# A nanobody interface on a DUF2249 domain

The surface that the nanobody covers on its target, a DUF2249 domain-containing protein from a Dehalococcoidia bacterium, consists of a helix, a neighbouring strand and adjoining loops. It is largely nonpolar on one side and rich in arginine on the other.

Target sequence: MTDAREVDLRGIDLSQLVAHAQLVIDAATAGEHLLVLADHQVVLTYLVPTAATNGLRCRFGPPDGGVWRVELSPRQKPASAEPDAGKE

Starting nanobody: QVQLVESGGGLVQAGGSLTLSCVASGRTFSILTMGWFRQAPGKEREFVAAISWFGAGTNYADSVKGRFTISRDDAKNTVYLQMNSLKPEETAVYYCAATNYVSDDLREEDFDYWGQGTQVTVSS

In silico complex, binder last:
């Protein structure tokens, strides 16, 4: 849960940002856990909605210092499989 | 930090309708996923419905689909649960909850913020 690979999308030109976001979505769909850094509202309008409709789990809060931090992870297994996967 | 306050519970006859409201305090309502859970006496708390800020982020438990509608009003920091065609077995304490997760498979453990609950009693 804290071993996510960091992907920094800050400073990427808007014309290419969606394509980079899609690569992130593809990686998470393939099983990677990612922490995405972004400095643009595309997080709310594209990244999170698109990731969620592709079955990914997303967690994020309000931007801090203009930076969105978005955790992306694959869909959890059905509840019967791993009830205590995150046991402390 | 988010505080959640439910209202609108009460006594209603079977087949009747009731609207629950949940007012959130805090700065992040517009990016939270809001949900409703319920707990009948002697049972575990169960998921009822959830809604995010975008349209495809709305989900219902199978037992309430077609009868319950979740909605949100971001200007009022309020989420609603419209309950129609109520059944006696839907008697429970209904809880408002909120999470920073967005997913189509949200579970009780994903929700970080909880209200105190509002009692709904459906009489036969």
């Amino acid at each position: 849960m804290t071993d996510a690979r960091e992907v920094d999308l800050r400073g990427i030109d808007l014309s290419q940002l969606v394509a980079h976001a899609q690569l992130v979505i593809d990686a998470a769909t393939a099983g990677e856990h990612l922490l995405v850094l972004a400095d643009h509202q595309v997080v709310l309008t594209y990244l999170v909605p698109t990731a969620a409709t592709n079955g990914l789990r997303c967690r994020f809060g309000p931007p801090d210092g203009g930076v969105w931090r978005v955790e992306l992870s694959p869909r959890q297994k059905p509840a019967s499989a791993e009830p205590d996967a995150g046991k402390e | 930090q988010v505080q959640l306050v439910e209202s609108g519970g009460g006594l209603v006859q079977a087949g009747g309708s009731l609207t629950l409201s949940c007012v959130a305090s805090g700065r992040t309502f517009s990016i939270l996923t809001m949900g409703w859970f319920r707990q009948a006496p002697g049972k575990e708390r169960e998921f009822v419905a959830a809604i995010s800020w975008f349209g495809a982020g709305t989900n219902y438990a199978d037992s309430v689909k077609g009868r319950f509608t979740i909605s949100r009003d971001d200007a009022k920091n309020t989420v609603y649960l419209q309950m129609n065609s109520l059944k006696p077995e839907e008697t429970a304490v209904y809880y408002c909850a909120a999470t920073n997760y967005v997913s189509d498979d949200l579970r009780e453990e994903d929700f970080d913020y909880w209200g105190q609950g509002t009692q709904v009693t459906v009489s036969s």

Numbering is sequential along each chain and follows no antibody scheme. All structures and binding outcomes described here are computed by a model, and none is measured.

Initially, binder Ile31 in CDR1 and Trp53 in CDR2 lie against target Leu44 and Phe60, while CDR3 runs along the strand and pairs its Asp104 and Asp110 with target Arg75 and Arg57. Each nanobody mutant is made from, and compared with, the best design so far, called the reference. Its replacements are carried forward only where stated.

## CDR3 along the target strand

V102M is predicted to diminish binding. Binder Val102 rests on target Val48 and shares a backbone hydrogen bond with target Cys58. With methionine, the nanobody adopts a different pose, in which both packing and backbone bonding move to target Phe60. The compact, β-branched valine probably suits the original strand pairing better than a long, flexible side chain.

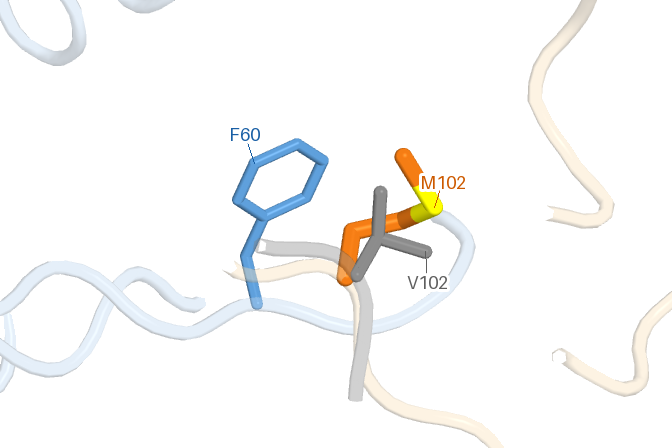
V102M near target Phe60, with the old binder laid onto the new pose, the old side chain gray, the new one orange and target residues blue. Dashes in these pictures mark polar contacts in a single prediction; only those that persist from model to model count as bonds in the text.

Y101I is predicted to boost binding, and this mutant becomes the reference. Like the tyrosine before it, binder Ile101 lies against target Arg57 and Arg59. The unchanged partners do not explain the gain, although isoleucine's preference for an extended backbone may help beside a strand.

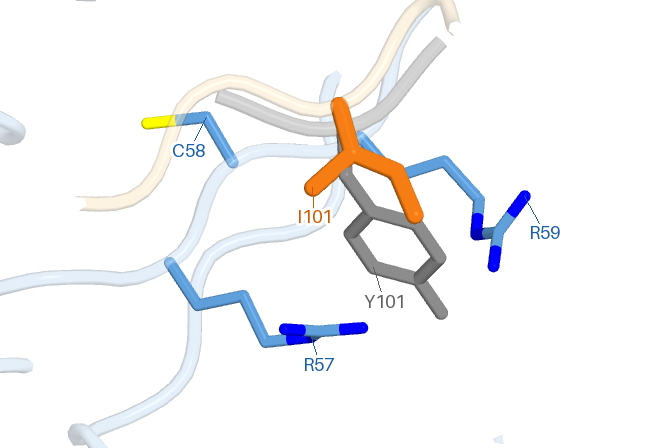
Y101I beside target Arg57, Cys58 and Arg59.

D105E is predicted to be neutral. Binder Asp105 leans on target Arg75, whereas the longer glutamate only grazes target Arg57 and Arg75. Keeping a negative charge near these arginines may make the looser contact tolerable.

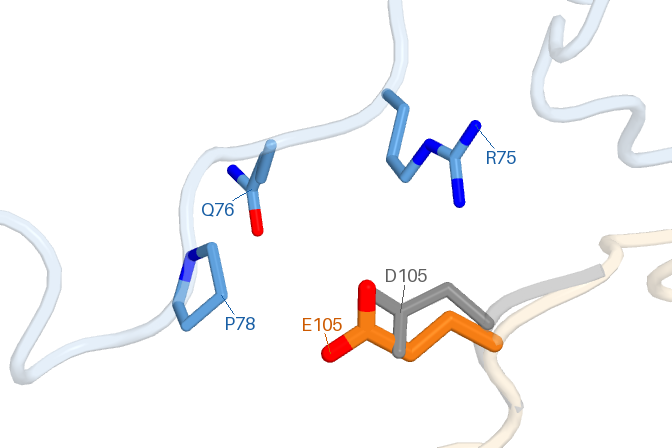
D105E with target Arg75, Gln76 and Pro78.

The mutant combining T28M and D105R is predicted to bind worse. In CDR1, Met28 turns threonine's marginal contact with target Pro62 into closer packing, and in CDR3, Val102 gains contact with target Phe60. However, binder Arg105 puts a positive charge against target Arg75, and binder Arg107 now approaches target Arg57. Repulsion is a plausible cause, though neither replacement is tested alone.

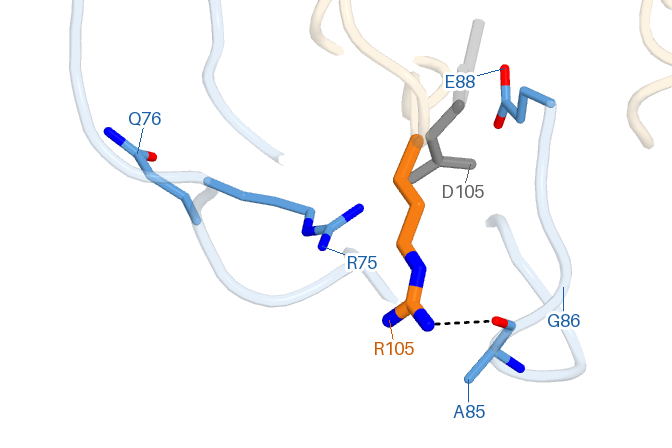
D105R with nearby target residues, including Arg75 and Gln76.

Together, N100Q and R107L leave predicted binding about the same. Binder Gln100 preserves the backbone pairing and packing with target Phe60 but lacks asparagine's side-chain hydrogen bond to that backbone. Binder Leu107 gives up arginine's bond to the backbone of target Lys77, while binder Asp105 gains one to that of target Gln76. The lost bonds appear either dispensable or compensated.

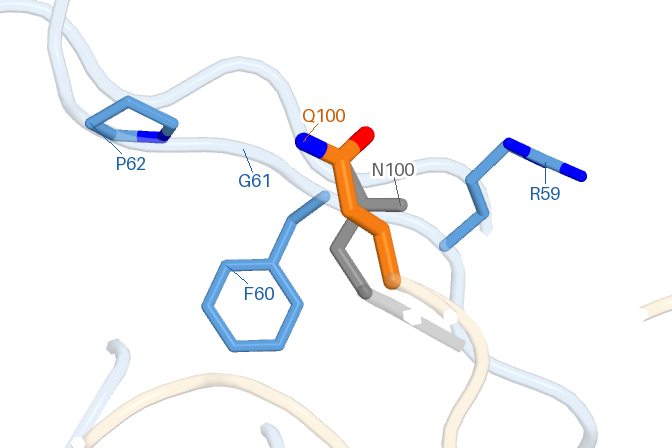
N100Q alongside target Arg59, Phe60, Gly61 and Pro62.

## CDR2 at the target helix

Pairing F54K with E109N is predicted to be beneficial, and both enter the reference. Binder Phe54 sits on target Pro49, whereas lysine merely brushes target Gln41. Position 109 in CDR3 makes no lasting target contact before or after. A polar residue may suit the edge of the interface, but the contacts neither explain the gain nor show which replacement supplies it.

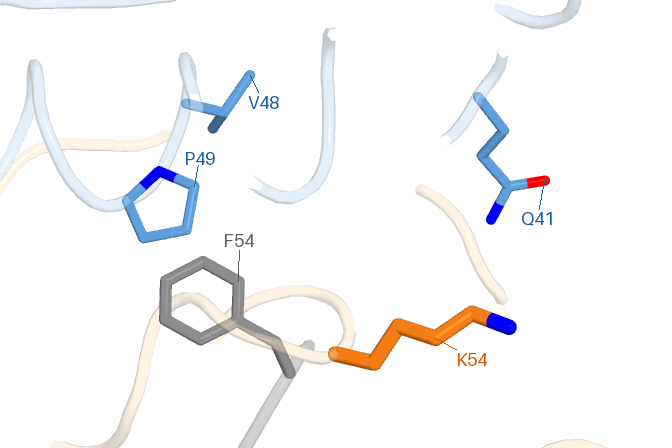
F54K near target Gln41, Val48 and Pro49.

## The loops bearing target Arg75 and Phe60

D104L is predicted to be deleterious. Binder Asp104 forms a salt bridge with target Arg75, whereas leucine settles on Ala52 and Thr53 of the target helix. This packing, even with a new hydrogen bond from binder Asn100 to target Arg59, apparently fails to replace the charge pair in this reference.

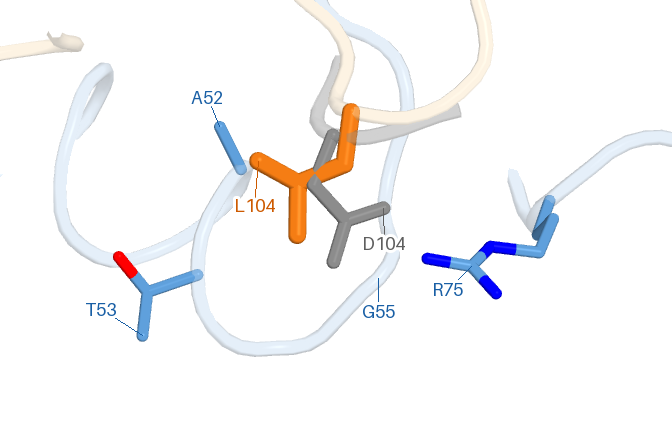
D104L among target Ala52, Thr53, Gly55 and Arg75.

With N100W, the nanobody is predicted to bind far worse. Tryptophan spreads over target Phe60, Gly61 and Pro62, but the backbone hydrogen bond between binder Asn100 and target Phe60 disappears. Binder Ile31 also loses target Gly61 and Pro62, and binder Ile101 loses target Arg57. The bulky ring seems to compete with CDR1 for surface that is already covered.

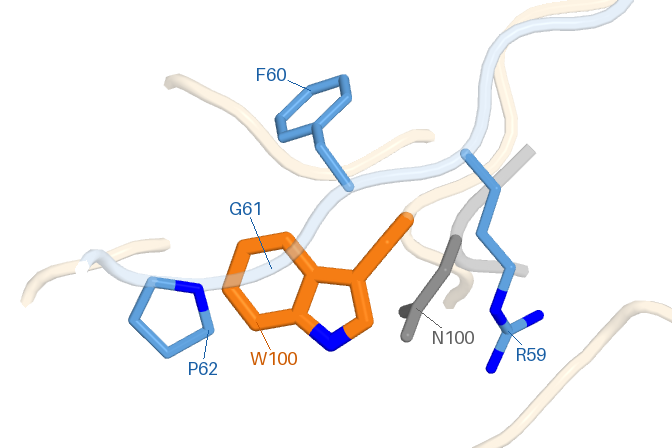
N100W against target Arg59, Phe60, Gly61 and Pro62.

D104Y is predicted to diminish binding greatly. Like leucine, tyrosine exchanges the salt bridge to target Arg75 for contact with target Ala52 and Thr53, while binder Asn100 gains hydrogen bonding and packing with target Arg59. These similar contacts do not explain the larger penalty, which may reflect the ring's bulk.

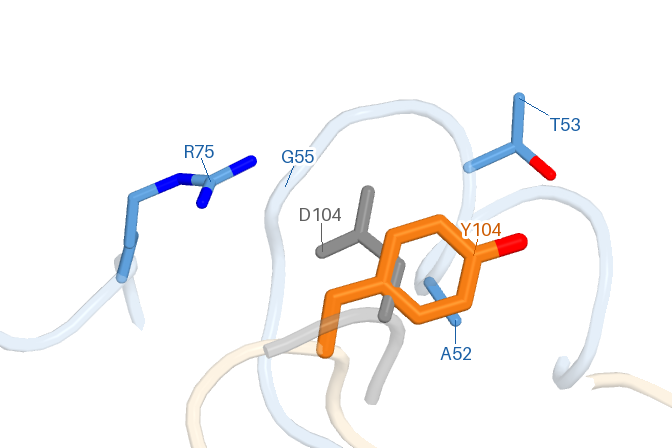
D104Y with target Ala52, Thr53, Gly55 and Arg75.

The combination of I31E and D105S is predicted to be strongly deleterious, and no reliable pose emerges. In the reference, binder Ile31 fits against target Phe60, Gly61, Pro62 and Trp68, while binder Asp105 only skims target Arg57 and Arg75. Burying a carboxylate on that nonpolar patch would probably be costly, but the serine may also contribute.

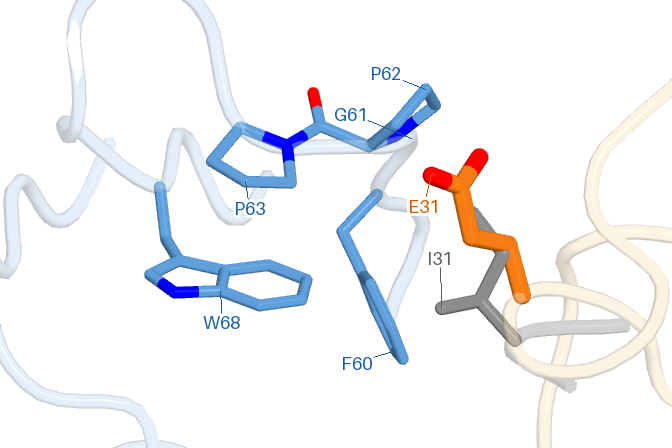
I31E laid onto the earlier pose, near target Phe60, Gly61, Pro62 and Trp68.

A mutant carrying I31V and D104L is predicted to bind worse. Binder Val31 keeps isoleucine's partners, while binder Leu104 again abandons target Arg75 for target Ala52 and Thr53. The outcome resembles that of D104L alone, suggesting that valine neither rescues nor greatly aggravates the loss.

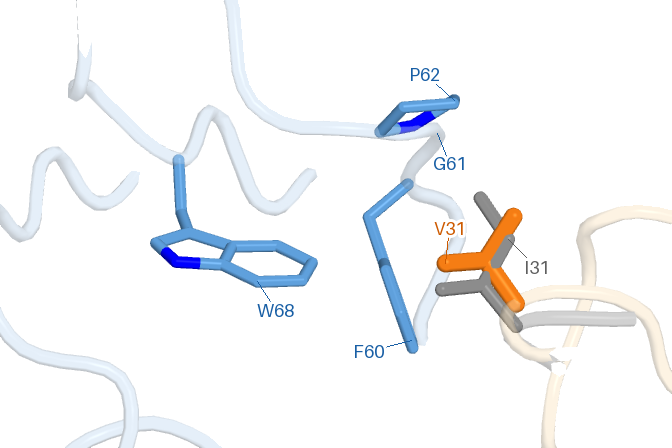
I31V against target Phe60, Gly61, Pro62 and Trp68.

## CDR2 and CDR3 across the helix and strand

A56S with D105P is predicted to diminish binding sharply. The original residues make only glancing contacts, binder Ala56 with target Pro49 and binder Asp105 with target Arg57 and Arg75, yet the mutant cannot be placed with confidence. Proline may distort the CDR3 backbone, although its effect is not separated from the serine's.

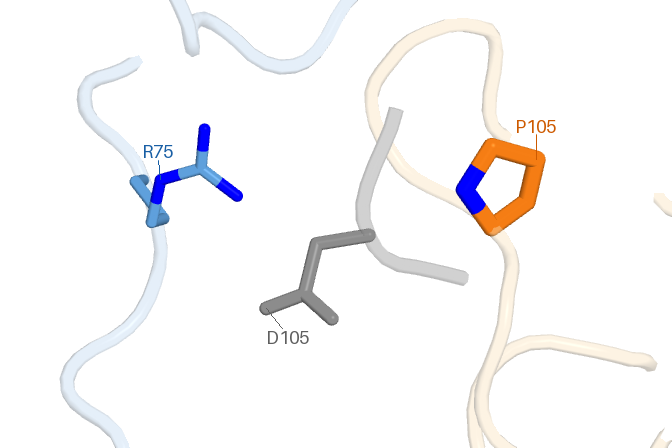
D105P superimposed on the earlier pose, beside target Arg75.

When W53V accompanies N100G, the nanobody is predicted to bind much worse, and its position is uncertain. In the reference, binder Trp53 covers target Leu44, Val48 and Phe60, and binder Asn100 pairs with the backbone of target Phe60. Valine offers much less nonpolar surface and glycine could loosen CDR3, so either may be responsible.

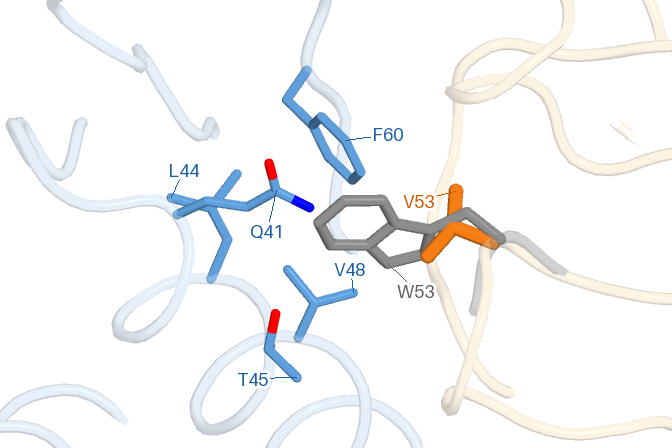
W53V laid onto the earlier pose, with target Gln41, Leu44, Thr45, Val48 and Phe60.

D104G is predicted to be highly deleterious. The salt bridge to target Arg75 vanishes, and glycine establishes no persistent contact in its place. The absence of substitute packing, together with added flexibility, may explain why it fares worse than leucine.

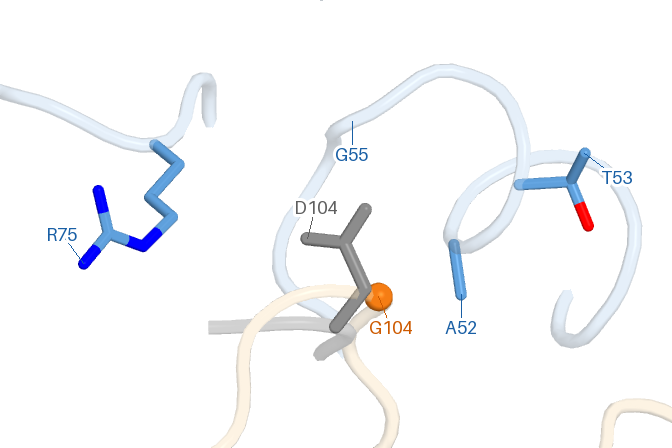
D104G near target Ala52, Thr53, Gly55 and Arg75.

The mutant bearing G55S and I101K is predicted to bind far worse and yields no dependable pose. In the reference, binder Gly55 lightly touches target Pro49, and binder Ile101 lies on target Arg57 and Arg59. Lysine could be repelled by those arginines, while serine could disturb a CDR2 turn that relies on glycine.

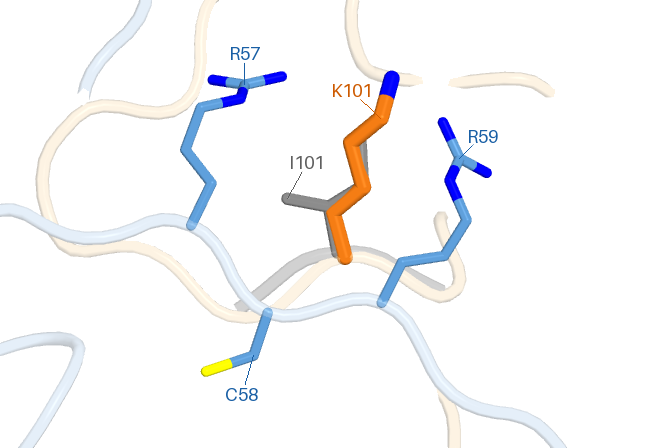
I101K superimposed on the earlier pose, with target Arg57, Cys58 and Arg59.

## The surface around target Ala52

G57I is predicted to boost binding and is carried into the reference. Binder Gly57 in CDR2 has no stable partner, whereas isoleucine reaches target Ala52. Binder Asn100 also gains packing against target Arg59. Covering the small, nonpolar alanine plausibly extends the hydrophobic interface.

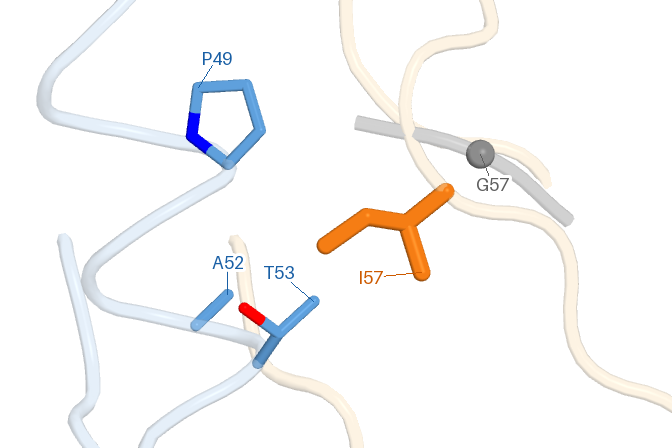
G57I beside target Pro49, Ala52 and Thr53.

At the same position, I57Y is predicted to be neutral. Tyrosine retains the contact with target Ala52. Elsewhere, binder Trp53 trades target Val48 for target Trp68, binder Lys54 meets target Thr45, and binder Asp105 loses a salt bridge to target Arg75. These shifts may roughly cancel.

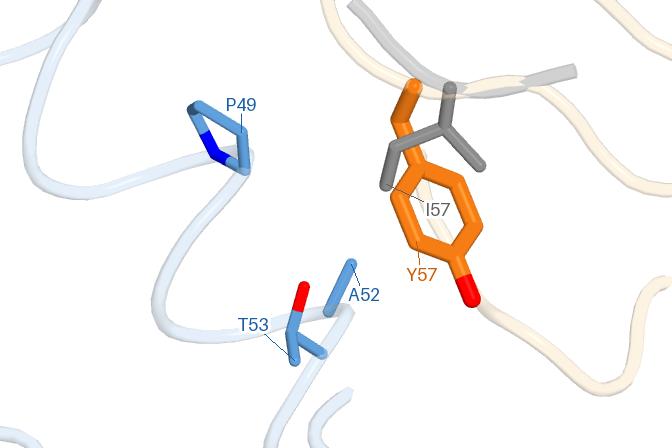
I57Y with target Pro49, Ala52 and Thr53.

D104Q leaves predicted binding essentially unchanged. Glutamine gives up the salt bridge to target Arg75 and lies against target Ala52 and Thr53. In this reference, binder Asp105 also pairs with that arginine and may cushion the loss. A polar side chain may also suit the site better than leucine, tyrosine or glycine, but those belong to an earlier background, so the explanations cannot be separated.

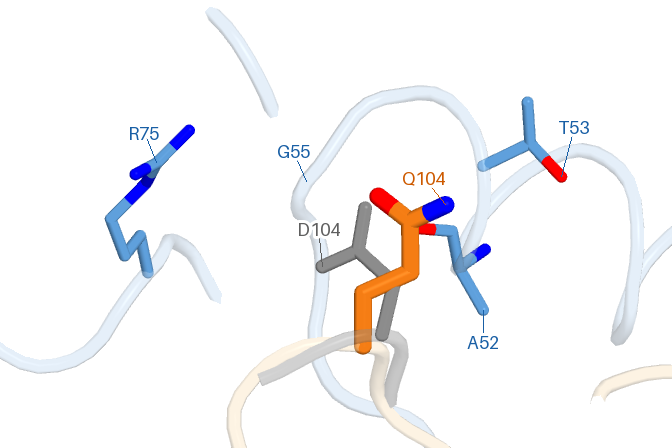
D104Q among target Ala52, Thr53, Gly55 and Arg75.

D104T is also predicted to be neutral. Threonine loses the same salt bridge and scarcely reaches target Ala52 and Thr53, while binder Ile57 gains target Pro49 and binder Thr28 leaves target Pro62. Aspartate thus appears replaceable here even without close packing on the helix.

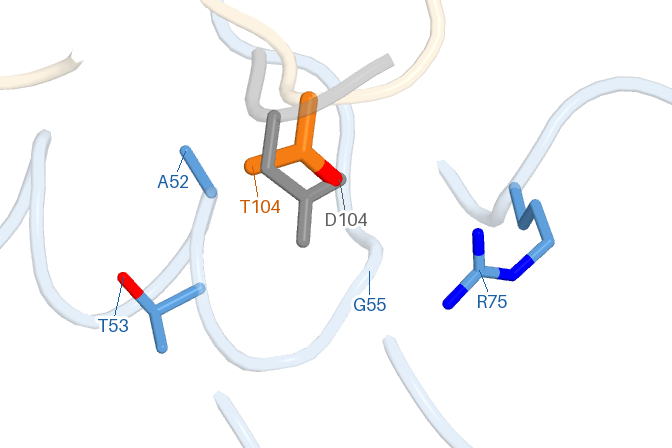
D104T near target Ala52, Thr53, Gly55 and Arg75.

## The interface as a whole

The best design carries F54K, G57I, Y101I and E109N. It is predicted to bind far better than the starting nanobody, and its interface is modelled with confidence.

Final sequence: QVQLVESGGGLVQAGGSLTLSCVASGRTFSILTMGWFRQAPGKEREFVAAISWKGAITNYADSVKGRFTISRDDAKNTVYLQMNSLKPEETAVYYCAATNIVSDDLRENDFDYWGQGTQVTVSS

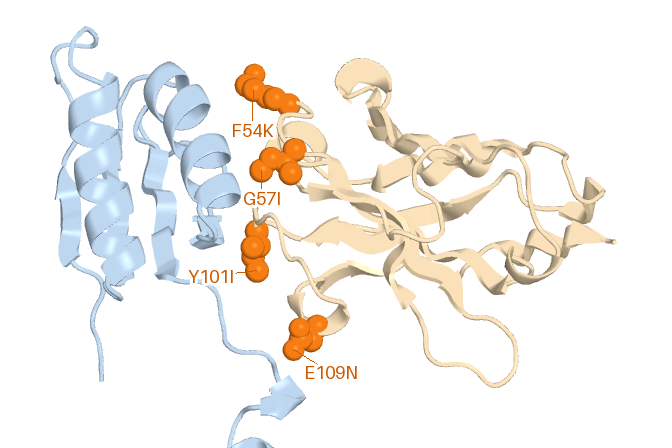
The final complex, with the target pale blue, the binder pale orange and side chains that differ from the start as orange spheres.

The predictions favor a binder that covers the target's nonpolar surface with an aliphatic residue at binder position 31, probably a large aromatic at 53, and isoleucine or tyrosine at 57. Along the target strand, they favor β-branched Ile101 and Val102 in the binder, preceded by an amide side chain at 100. Target Arg75 is best met by acidic residues at binder positions 104 and 105, although glutamine or threonine serves at 104 in the final background. Binder Lys54 and Asn109 are supported only as a pair.

The predictions disfavor tryptophan at binder position 100, methionine at 102, and leucine, tyrosine or glycine at 104. Less certainly, because the evidence comes from paired replacements, they argue against an acid at 31, a small residue at 53, proline at 105, and positive charge at 101 or 105 facing the target's arginines.